The target was a sulfur carrier protein from Actinomycetes, possibly a single domain of it, and the binder was a nanobody. All structures and outcomes here came from computation, not experiment.

Target sequence: MSGGDQAHGTGRARLRITLNGEPHDADPGTTVRGLVEHVTGHRVGDDGHRPDGGRLGVAVAVDETVVPRSRWSARTLVDGERVDVVTAVQGG

Starting nanobody: QVQLQESGGGLVQAGGSLRLSCAASGSIDDGVIMGWYRQAPGKQREFVAISLGEYTLYAGSVKGRFTISRDNAKNTVYLQMNSLEPEDTAVYYCNVDDERDEYWGQGTQVTVSA

Predicted starting complex, target first:
């Protein structure tokens, strides 16, 4: 059994998206902002910025269309979407 | 405040090439998103390409024909446009997202004749 098929019943069904080329299950109502938090491990405010003032270095595309940082908190994921969360490469 | 100045637009025949430049007035590093958008007559502004560090993203309509690049030492992003088609005719806008604010240039016209 995959873990993705149990979100059901009195709750909302989980979304299935493609994240950076791989299947990913998310709760209904998950936004691009929330997905960036998942990918980066950093908290991200409603304005798309880290609360501590640090940089994320992230760009997001959904179905090959860029989602601007200012729209991350308002952009709700839709079942079946292909999402790319692109981060700048950091040297050691 | 970052100011953006596009250049390199013009009139070109189908099949030709142009290179757009966008110079930014502020410091640009690999963590700053730089990109190009375009707006054709009667259409909404649409995404063309972005650069973030070594990663690039392209609209499907321009993949394989357009290349975005950046020179951080010059605070400049470029768009090399090859195999131009009349459908590429638009005003091209430079965009910068420095994680605090988003900035737009005033645009440069690209016209591709049949």

Numbering is sequential along each chain and follows no antibody convention. The target site combined a loop stretch from His49 to Gly57, a largely nonpolar strand surface around Val58, Ala59 and Val86, and Arg69 on a helix. At the start, the binder's CDR2 lay against the strands, and its framework met target Glu64 and Val66. Binder Asp29 in CDR1 formed a salt bridge with target Arg55, while Asp97 and Glu99 in CDR3 paired with Arg69.

Each trial changed the best design so far, called the baseline, and was compared with it.

## Trial 1: Glu99Ser

The predicted effect of Glu99Ser on target engagement was an improvement over the baseline. This CDR3 position lost its salt bridge to target Arg69 and its hydrogen bond to the Gly57 backbone. Serine still packed against target Arg55 and Leu56 and kept the hydrogen bonds to His49 and the Leu56 backbone. A small, neutral side chain may have fitted this loop more easily than a charged one, which is costly to strip of water. Ser99 was carried forward.

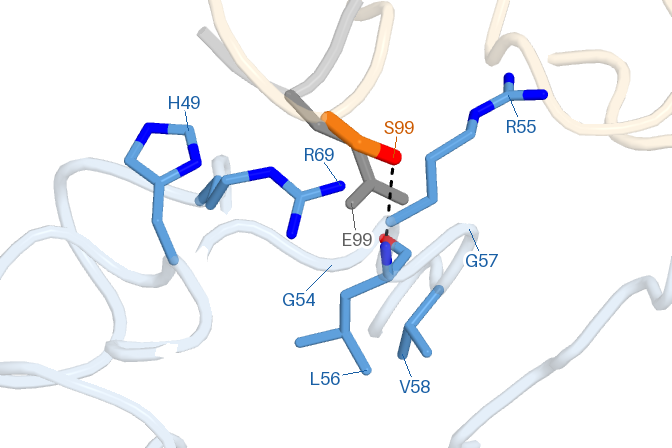
Glu99Ser beside target His49, Arg55, Leu56 and Arg69, with the old side chain gray, the new one orange and target residues blue. The close-ups each come from a single predicted structure, whose polar contacts are dashed; only those that persist from model to model count as bonds in the text.

## Trial 2: Tyr55Asn + Arg100Tyr

Predicted binding strength for Tyr55Asn + Arg100Tyr seemed level with the baseline. In CDR2, Asn55 kept the contact with target Val86 and added a hydrogen bond to the Thr87 backbone. In CDR3, Arg100 had only grazed target His49, whereas tyrosine rested against Arg55. Binder Gly31 lost its backbone hydrogen bond to that arginine, so gains and losses may have cancelled. The baseline stayed.

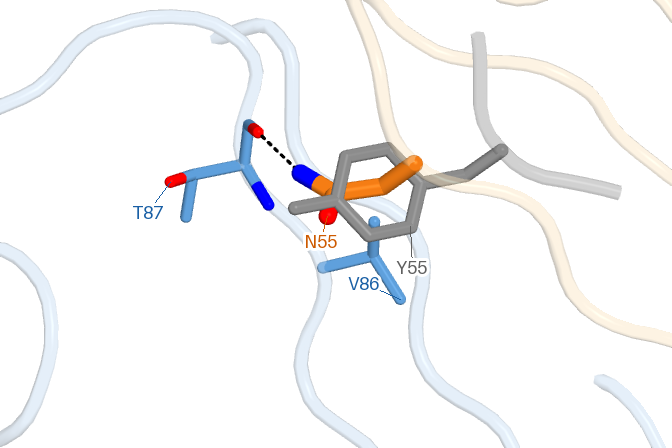
Tyr55Asn with target Val86 and Thr87.

## Trial 3: Ile33Val + Arg100Tyr

Ile33Val + Arg100Tyr was predicted to be favorable for binding. In CDR1, Ile33 had packed against target Ala59, while the shorter valine only brushed Val58 and Ala59. Tyr100 again met target Arg55, plausibly a good match because an aromatic ring can lie against arginine's flat, charged end. Binder Asp97 added packing with target Arg69, though Gly31 again lost its hydrogen bond and Leu52 left target Gly57. Neither change was tested alone, so the credit belonged to the pair, and both were kept.

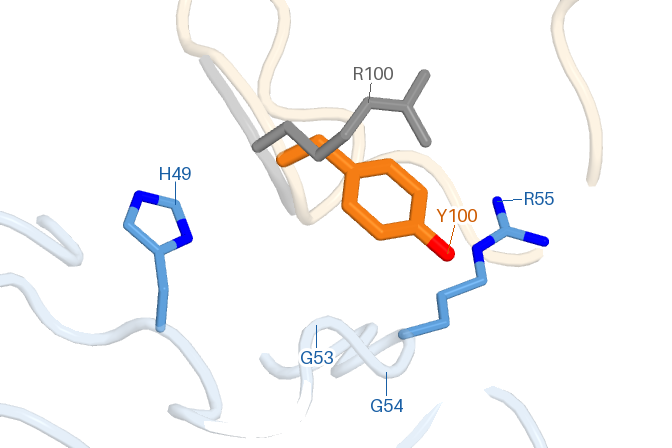
Arg100Tyr near target His49, Gly53, Gly54 and Arg55.

## Trial 4: Asp29Glu

Variant Asp29Glu was classed as lowering predicted affinity. Aspartate had formed a salt bridge with target Arg55, but glutamate, with the same charge and one more methylene group, hardly reached it. The longer chain probably misplaced the carboxylate without offering useful packing in exchange. Asp29 stayed.

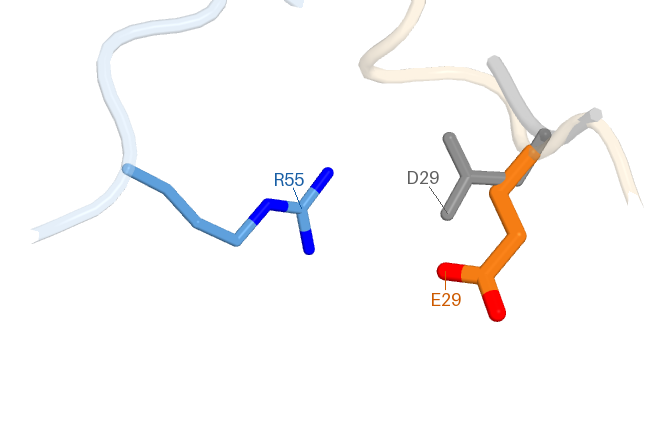
Asp29Glu with target Arg55.

## Trial 5: Leu52Val + Tyr55Asn

With Leu52Val + Tyr55Asn, the expected result was an improvement in binding. In CDR2, Val52 gave up leucine's contacts with target Val58 and Ala59, kept Val86, Thr87 and Ala88, and reached Gly57. Asn55 traded tyrosine's packing on Val86 for a hydrogen bond to the Thr87 backbone.

Binder Val33 now settled against target Gly57 and Val58, and Phe47 against Glu64, while Ile50, Leu57 and Asp97 each lost some packing. Smaller side chains may have let the binder seat differently on the strands. The pair entered the baseline.

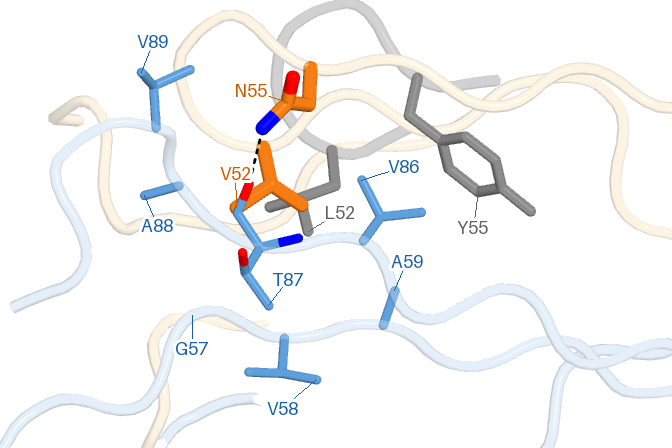
Leu52Val + Tyr55Asn against target Gly57 to Ala59 and Val86 to Val89.

## Trial 6: Glu54Pro + Asn55Asp

The modelled effect of Glu54Pro + Asn55Asp left target engagement comparable to the baseline. Binder Glu54 had made no lasting contact, and proline only skimmed target Thr87 and Ala88. Asp55, similar in shape to asparagine, kept the hydrogen bond to the Thr87 backbone and picked up Val86 as binder Leu57 lost it. The interface was thus largely preserved, and neither change was adopted.

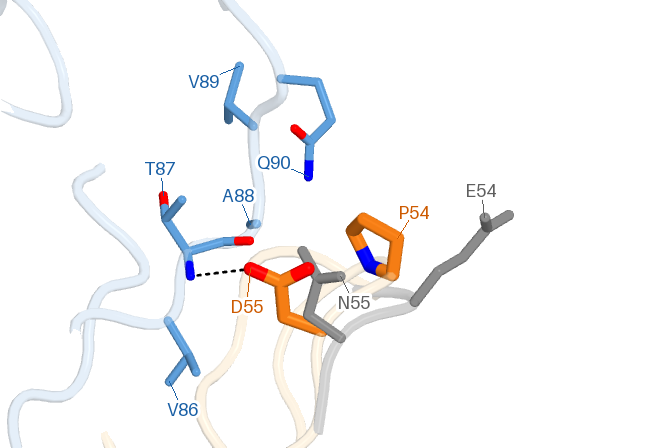
Glu54Pro + Asn55Asp beside target Val86 to Gln90.

## Trial 7: Leu57Val + Tyr100Glu

Computed binding strength for Leu57Val + Tyr100Glu seemed far lower than for the baseline. In CDR2, Val57 retained leucine's contacts with target Asp84 and Val86, and binder Phe47 gained one with Ala61. Tyr100 had packed against target Arg55 and hydrogen-bonded to the Gly53 backbone, but glutamate held neither, despite a charge complementary to arginine. That made position 100 the likelier cause, although the changes were not separated. Both were dropped.

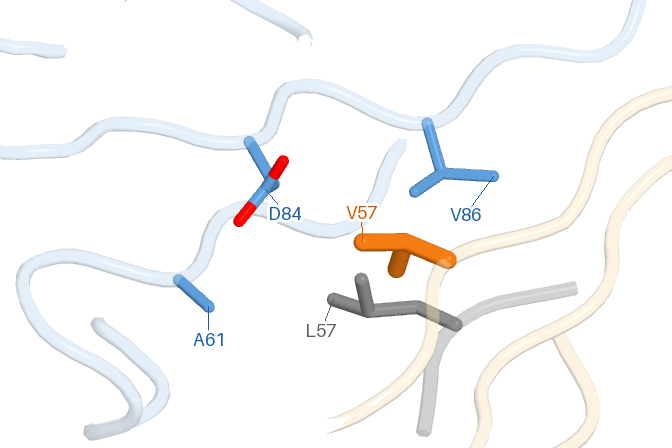
Leu57Val with target Ala61, Asp84 and Val86.

## Trial 8: Asp29Trp + Ser99Tyr

Asp29Trp + Ser99Tyr was predicted to be unfavorable for binding. Trp29 replaced the salt bridge to target Arg55 with packing. Tyr99 reached target Arg69 and bonded to the backbones of Arg50 and Gly54, but lost serine's bond to Leu56. Binder Val33 shifted from target Gly57 and Val58 to Ala59, and Tyr100 lost its bond to Gly53. The added bulk may have made new contacts by displacing better ones. The baseline stood.

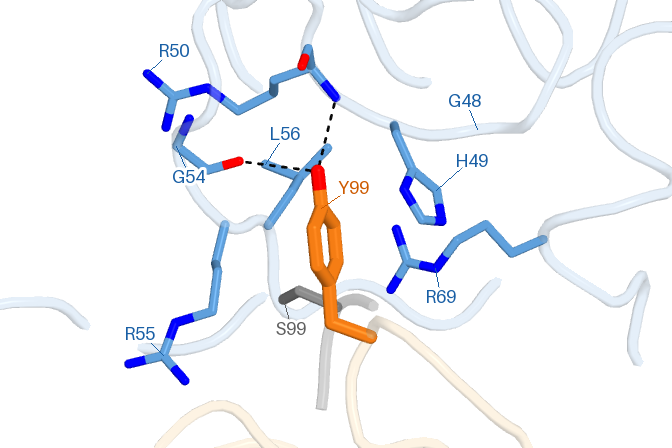
Ser99Tyr among target His49, Arg50, Gly54, Arg55, Leu56 and Arg69.

## Trial 9: Asp29Leu + Ser99Arg

Variant Asp29Leu + Ser99Arg was classed as sharply lowering predicted affinity. Leu29 lost the salt bridge and found no stable contact in its place. Arg99 bonded to the backbone of target Gly53 and still touched Arg55, but abandoned His49 and Leu56, while binder Tyr100 came off Arg55. Removing a negative charge and adding a positive one probably suited this arginine-bearing surface poorly. Neither change was kept.

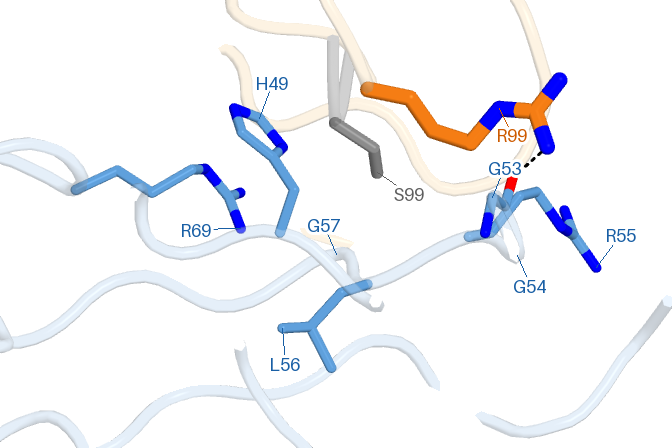
Ser99Arg near target His49, Gly53, Arg55, Leu56 and Arg69.

## Trial 10: Gly53Asn + Asp97Tyr

With Gly53Asn + Asp97Tyr, the expected result was a large loss of binding. No reliable bound arrangement emerged, so the new contacts could not be read. Binder Gly53 in CDR2 had lain just within reach of target Ala88, and Asp97 had formed a salt bridge with Arg69. Losing either that charge pair or glycine's backbone freedom could have been responsible. The pair was discarded.

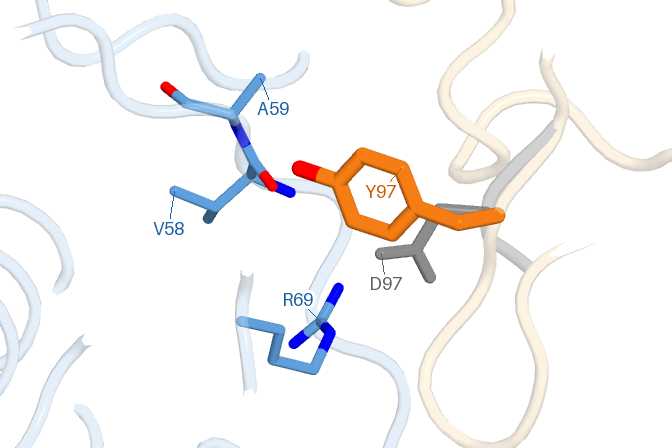
Asp97Tyr, with the variant laid onto the earlier design's pose, near target Val58, Ala59 and Arg69.

## Trial 11: Val33Tyr + Tyr100Gln

The predicted effect of Val33Tyr + Tyr100Gln was greatly reduced target engagement. This variant also could not be placed on the target with confidence. Val33 had sat against target Gly57 and Val58, where a large ring might not fit, and glutamine removed the ring that had rested on Arg55. Both explanations remained conjecture, and the baseline was unchanged.

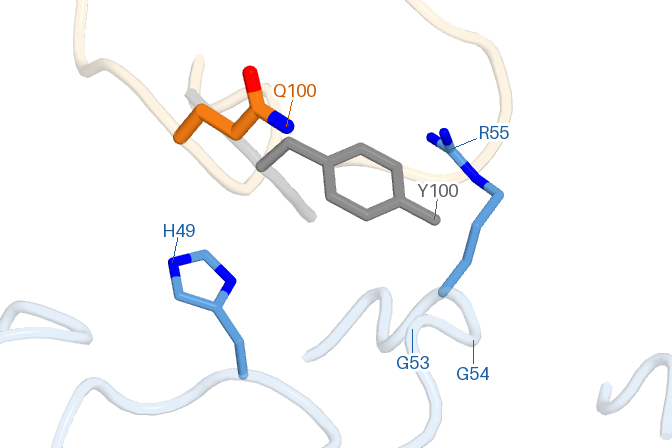
Tyr100Gln with target His49, Gly53, Gly54 and Arg55.

## Trial 12: Val33Pro

Modelled binding strength for Val33Pro seemed far below the baseline. Proline kept the contact with target Gly57 but lost Val58. The effect spread to CDR3, where Ser99 stopped packing against target Arg55 and Leu56, and Tyr100 against Arg55. Proline restricts the backbone and lacks an amide hydrogen, so it may have disturbed the support for the neighboring loop. Val33 stayed.

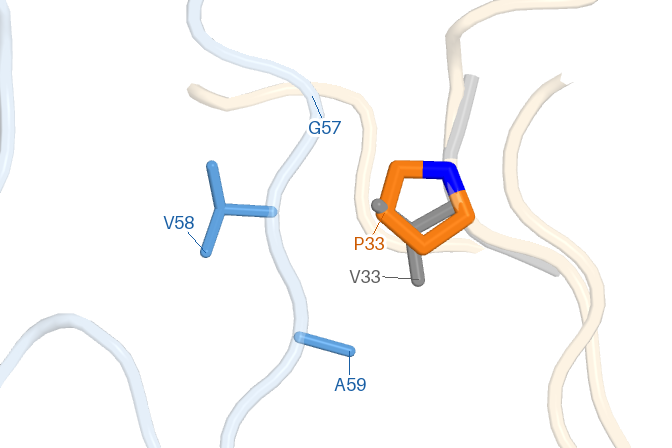
Val33Pro against target Gly57, Val58 and Ala59.

## Trial 13: Leu57Trp

Leu57Trp was predicted to be strongly unfavorable for binding. Tryptophan kept leucine's contacts with target Asp84 and Val86 and added Val60 and Ala61, while binder Asn55 gained packing on Val86. These contacts did not explain the loss. The ring may have been too bulky to sit comfortably on the strands. Leu57 was retained.

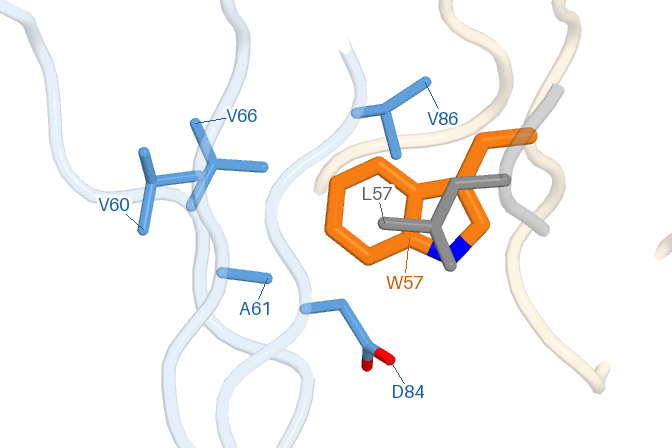
Leu57Trp with target Val60, Ala61, Asp84 and Val86.

## Trial 14: Asp29Phe + Asp98Asn

Variant Asp29Phe + Asp98Asn was classed as preserving predicted affinity. Phe29 exchanged the salt bridge for packing on target Arg55, and in CDR3, Asn98 lost aspartate's marginal contact with the same residue. The salt bridge therefore appeared replaceable, perhaps when a ring covered the arginine instead. This also cast suspicion on Ser99Tyr in trial 8. The baseline stayed.

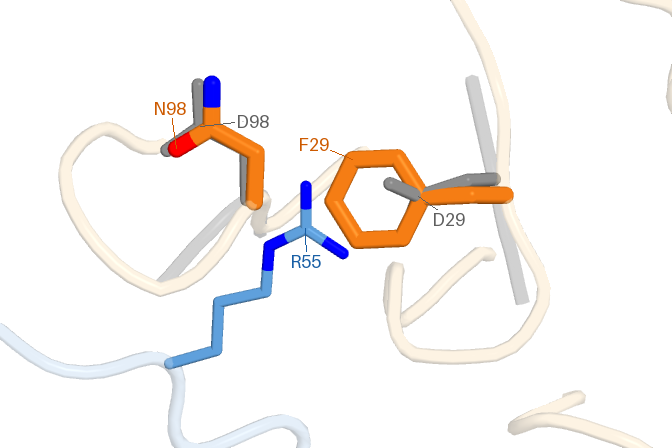
Asp29Phe + Asp98Asn around target Arg55.

## Trial 15: Gly31Gln + Val32Thr

With Gly31Gln + Val32Thr, the expected result was better binding. In CDR1, Gly31 had scarcely touched target Arg55 and Gly57, whereas glutamine packed along Arg55 and hydrogen-bonded to the Gly57 backbone. Thr32, like valine, only grazed Arg55, and binder Ser99 gained a hydrogen bond to that arginine. The contacts pointed to glutamine, whose flexible chain could bring an amide to exposed backbone, but it was not tested alone. Both changes were carried forward.

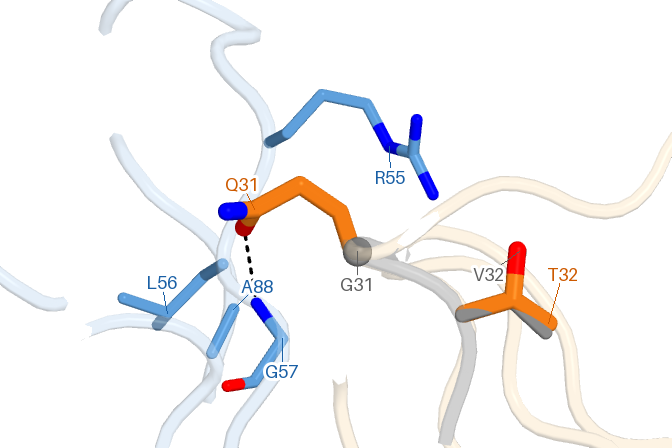
Gly31Gln + Val32Thr beside target Arg55, Leu56, Gly57 and Ala88.

## Trial 16: Asp98Thr + Ser99Ile

The computed effect of Asp98Thr + Ser99Ile was a steep fall in target engagement. The backbone of Asp98 had hydrogen-bonded to target Arg55, but Thr98 merely brushed His49. Ile99 kept the backbone bond to His49 and packing on Arg55, yet lost serine's hydrogen bonds to Arg55 and Leu56. Binder Tyr100 also left target Gly53 and Arg55. A branched side chain without a hydroxyl probably disrupted this polar network. Neither change was kept.

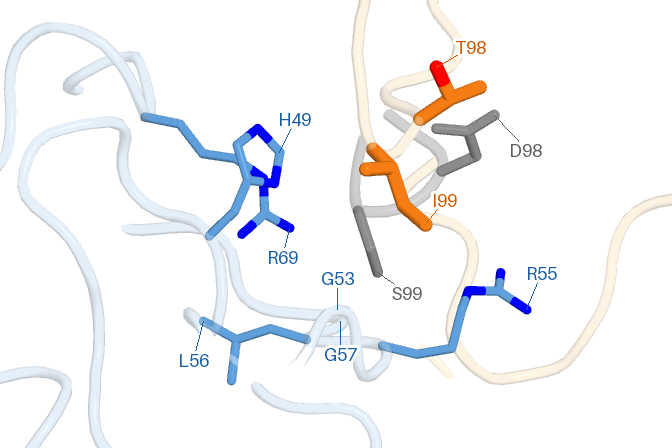
Asp98Thr + Ser99Ile near target His49, Gly53, Arg55 and Leu56.

## Trial 17: Gln31Tyr + Ser99Phe

Predicted binding strength for Gln31Tyr + Ser99Phe seemed much lower than for the baseline. Tyr31 packed against target Arg55, Gly57 and Ala88 but lost glutamine's hydrogen bond. Phe99 gave up the same bonds as isoleucine had, and binder Asp98 and Tyr100 lost their hold on the target loop. Aromatic packing apparently could not replace the hydrogen bonds, and the pair was dropped.

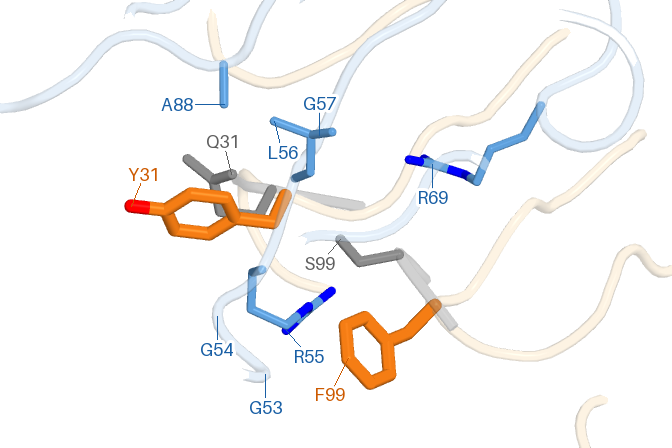
Gln31Tyr + Ser99Phe with target Arg55, Leu56, Gly57 and Ala88.

## The final design

The best design was the one from trial 15, carrying Gly31Gln + Val32Thr + Ile33Val + Leu52Val + Tyr55Asn + Glu99Ser + Arg100Tyr. It was predicted to bind far better than the start, with a confidently modelled interface.

Final nanobody: QVQLQESGGGLVQAGGSLRLSCAASGSIDDQTVMGWYRQAPGKQREFVAISVGENTLYAGSVKGRFTISRDNAKNTVYLQMNSLEPEDTAVYYCNVDDSYDEYWGQGTQVTVSA

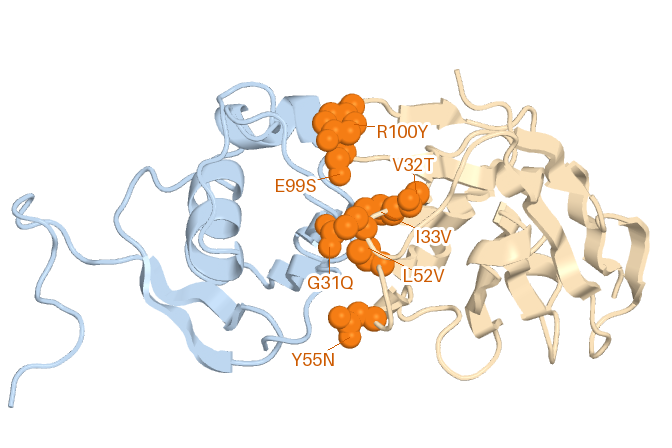
The whole final complex, with the target pale blue, the binder pale orange and side chains that differ from the start shown as orange spheres.

## What the predictions favored

The target loop around Arg55 called for packing and well-placed hydrogen bonds. The predictions favored a small, polar serine at binder position 99, tyrosine at 100 and glutamine at 31, supported by the backbone of Asp98. Binder Asp29 and Asp97 supplied salt bridges to target Arg55 and Arg69, although a variant with phenylalanine at 29 held level.

On the target strands, the predictions favored modest aliphatic side chains: valine at binder positions 33 and 52, and leucine at 57. Asparagine or aspartate at 55 could bond to the backbone of target Thr87. Binder Ile50 covered target Ala59, and framework residues Tyr37 and Phe47 covered Val66.

The clearest changes to avoid, each tested alone, were Asp29Glu, Val33Pro and Leu57Trp. Every variant that enlarged Ser99 or replaced Tyr100 or Asp97 also lost predicted binding, though always alongside another change. Overall, the predictions favored side chains that fitted closely and preserved their neighbors' interactions over those that simply touched more of the target.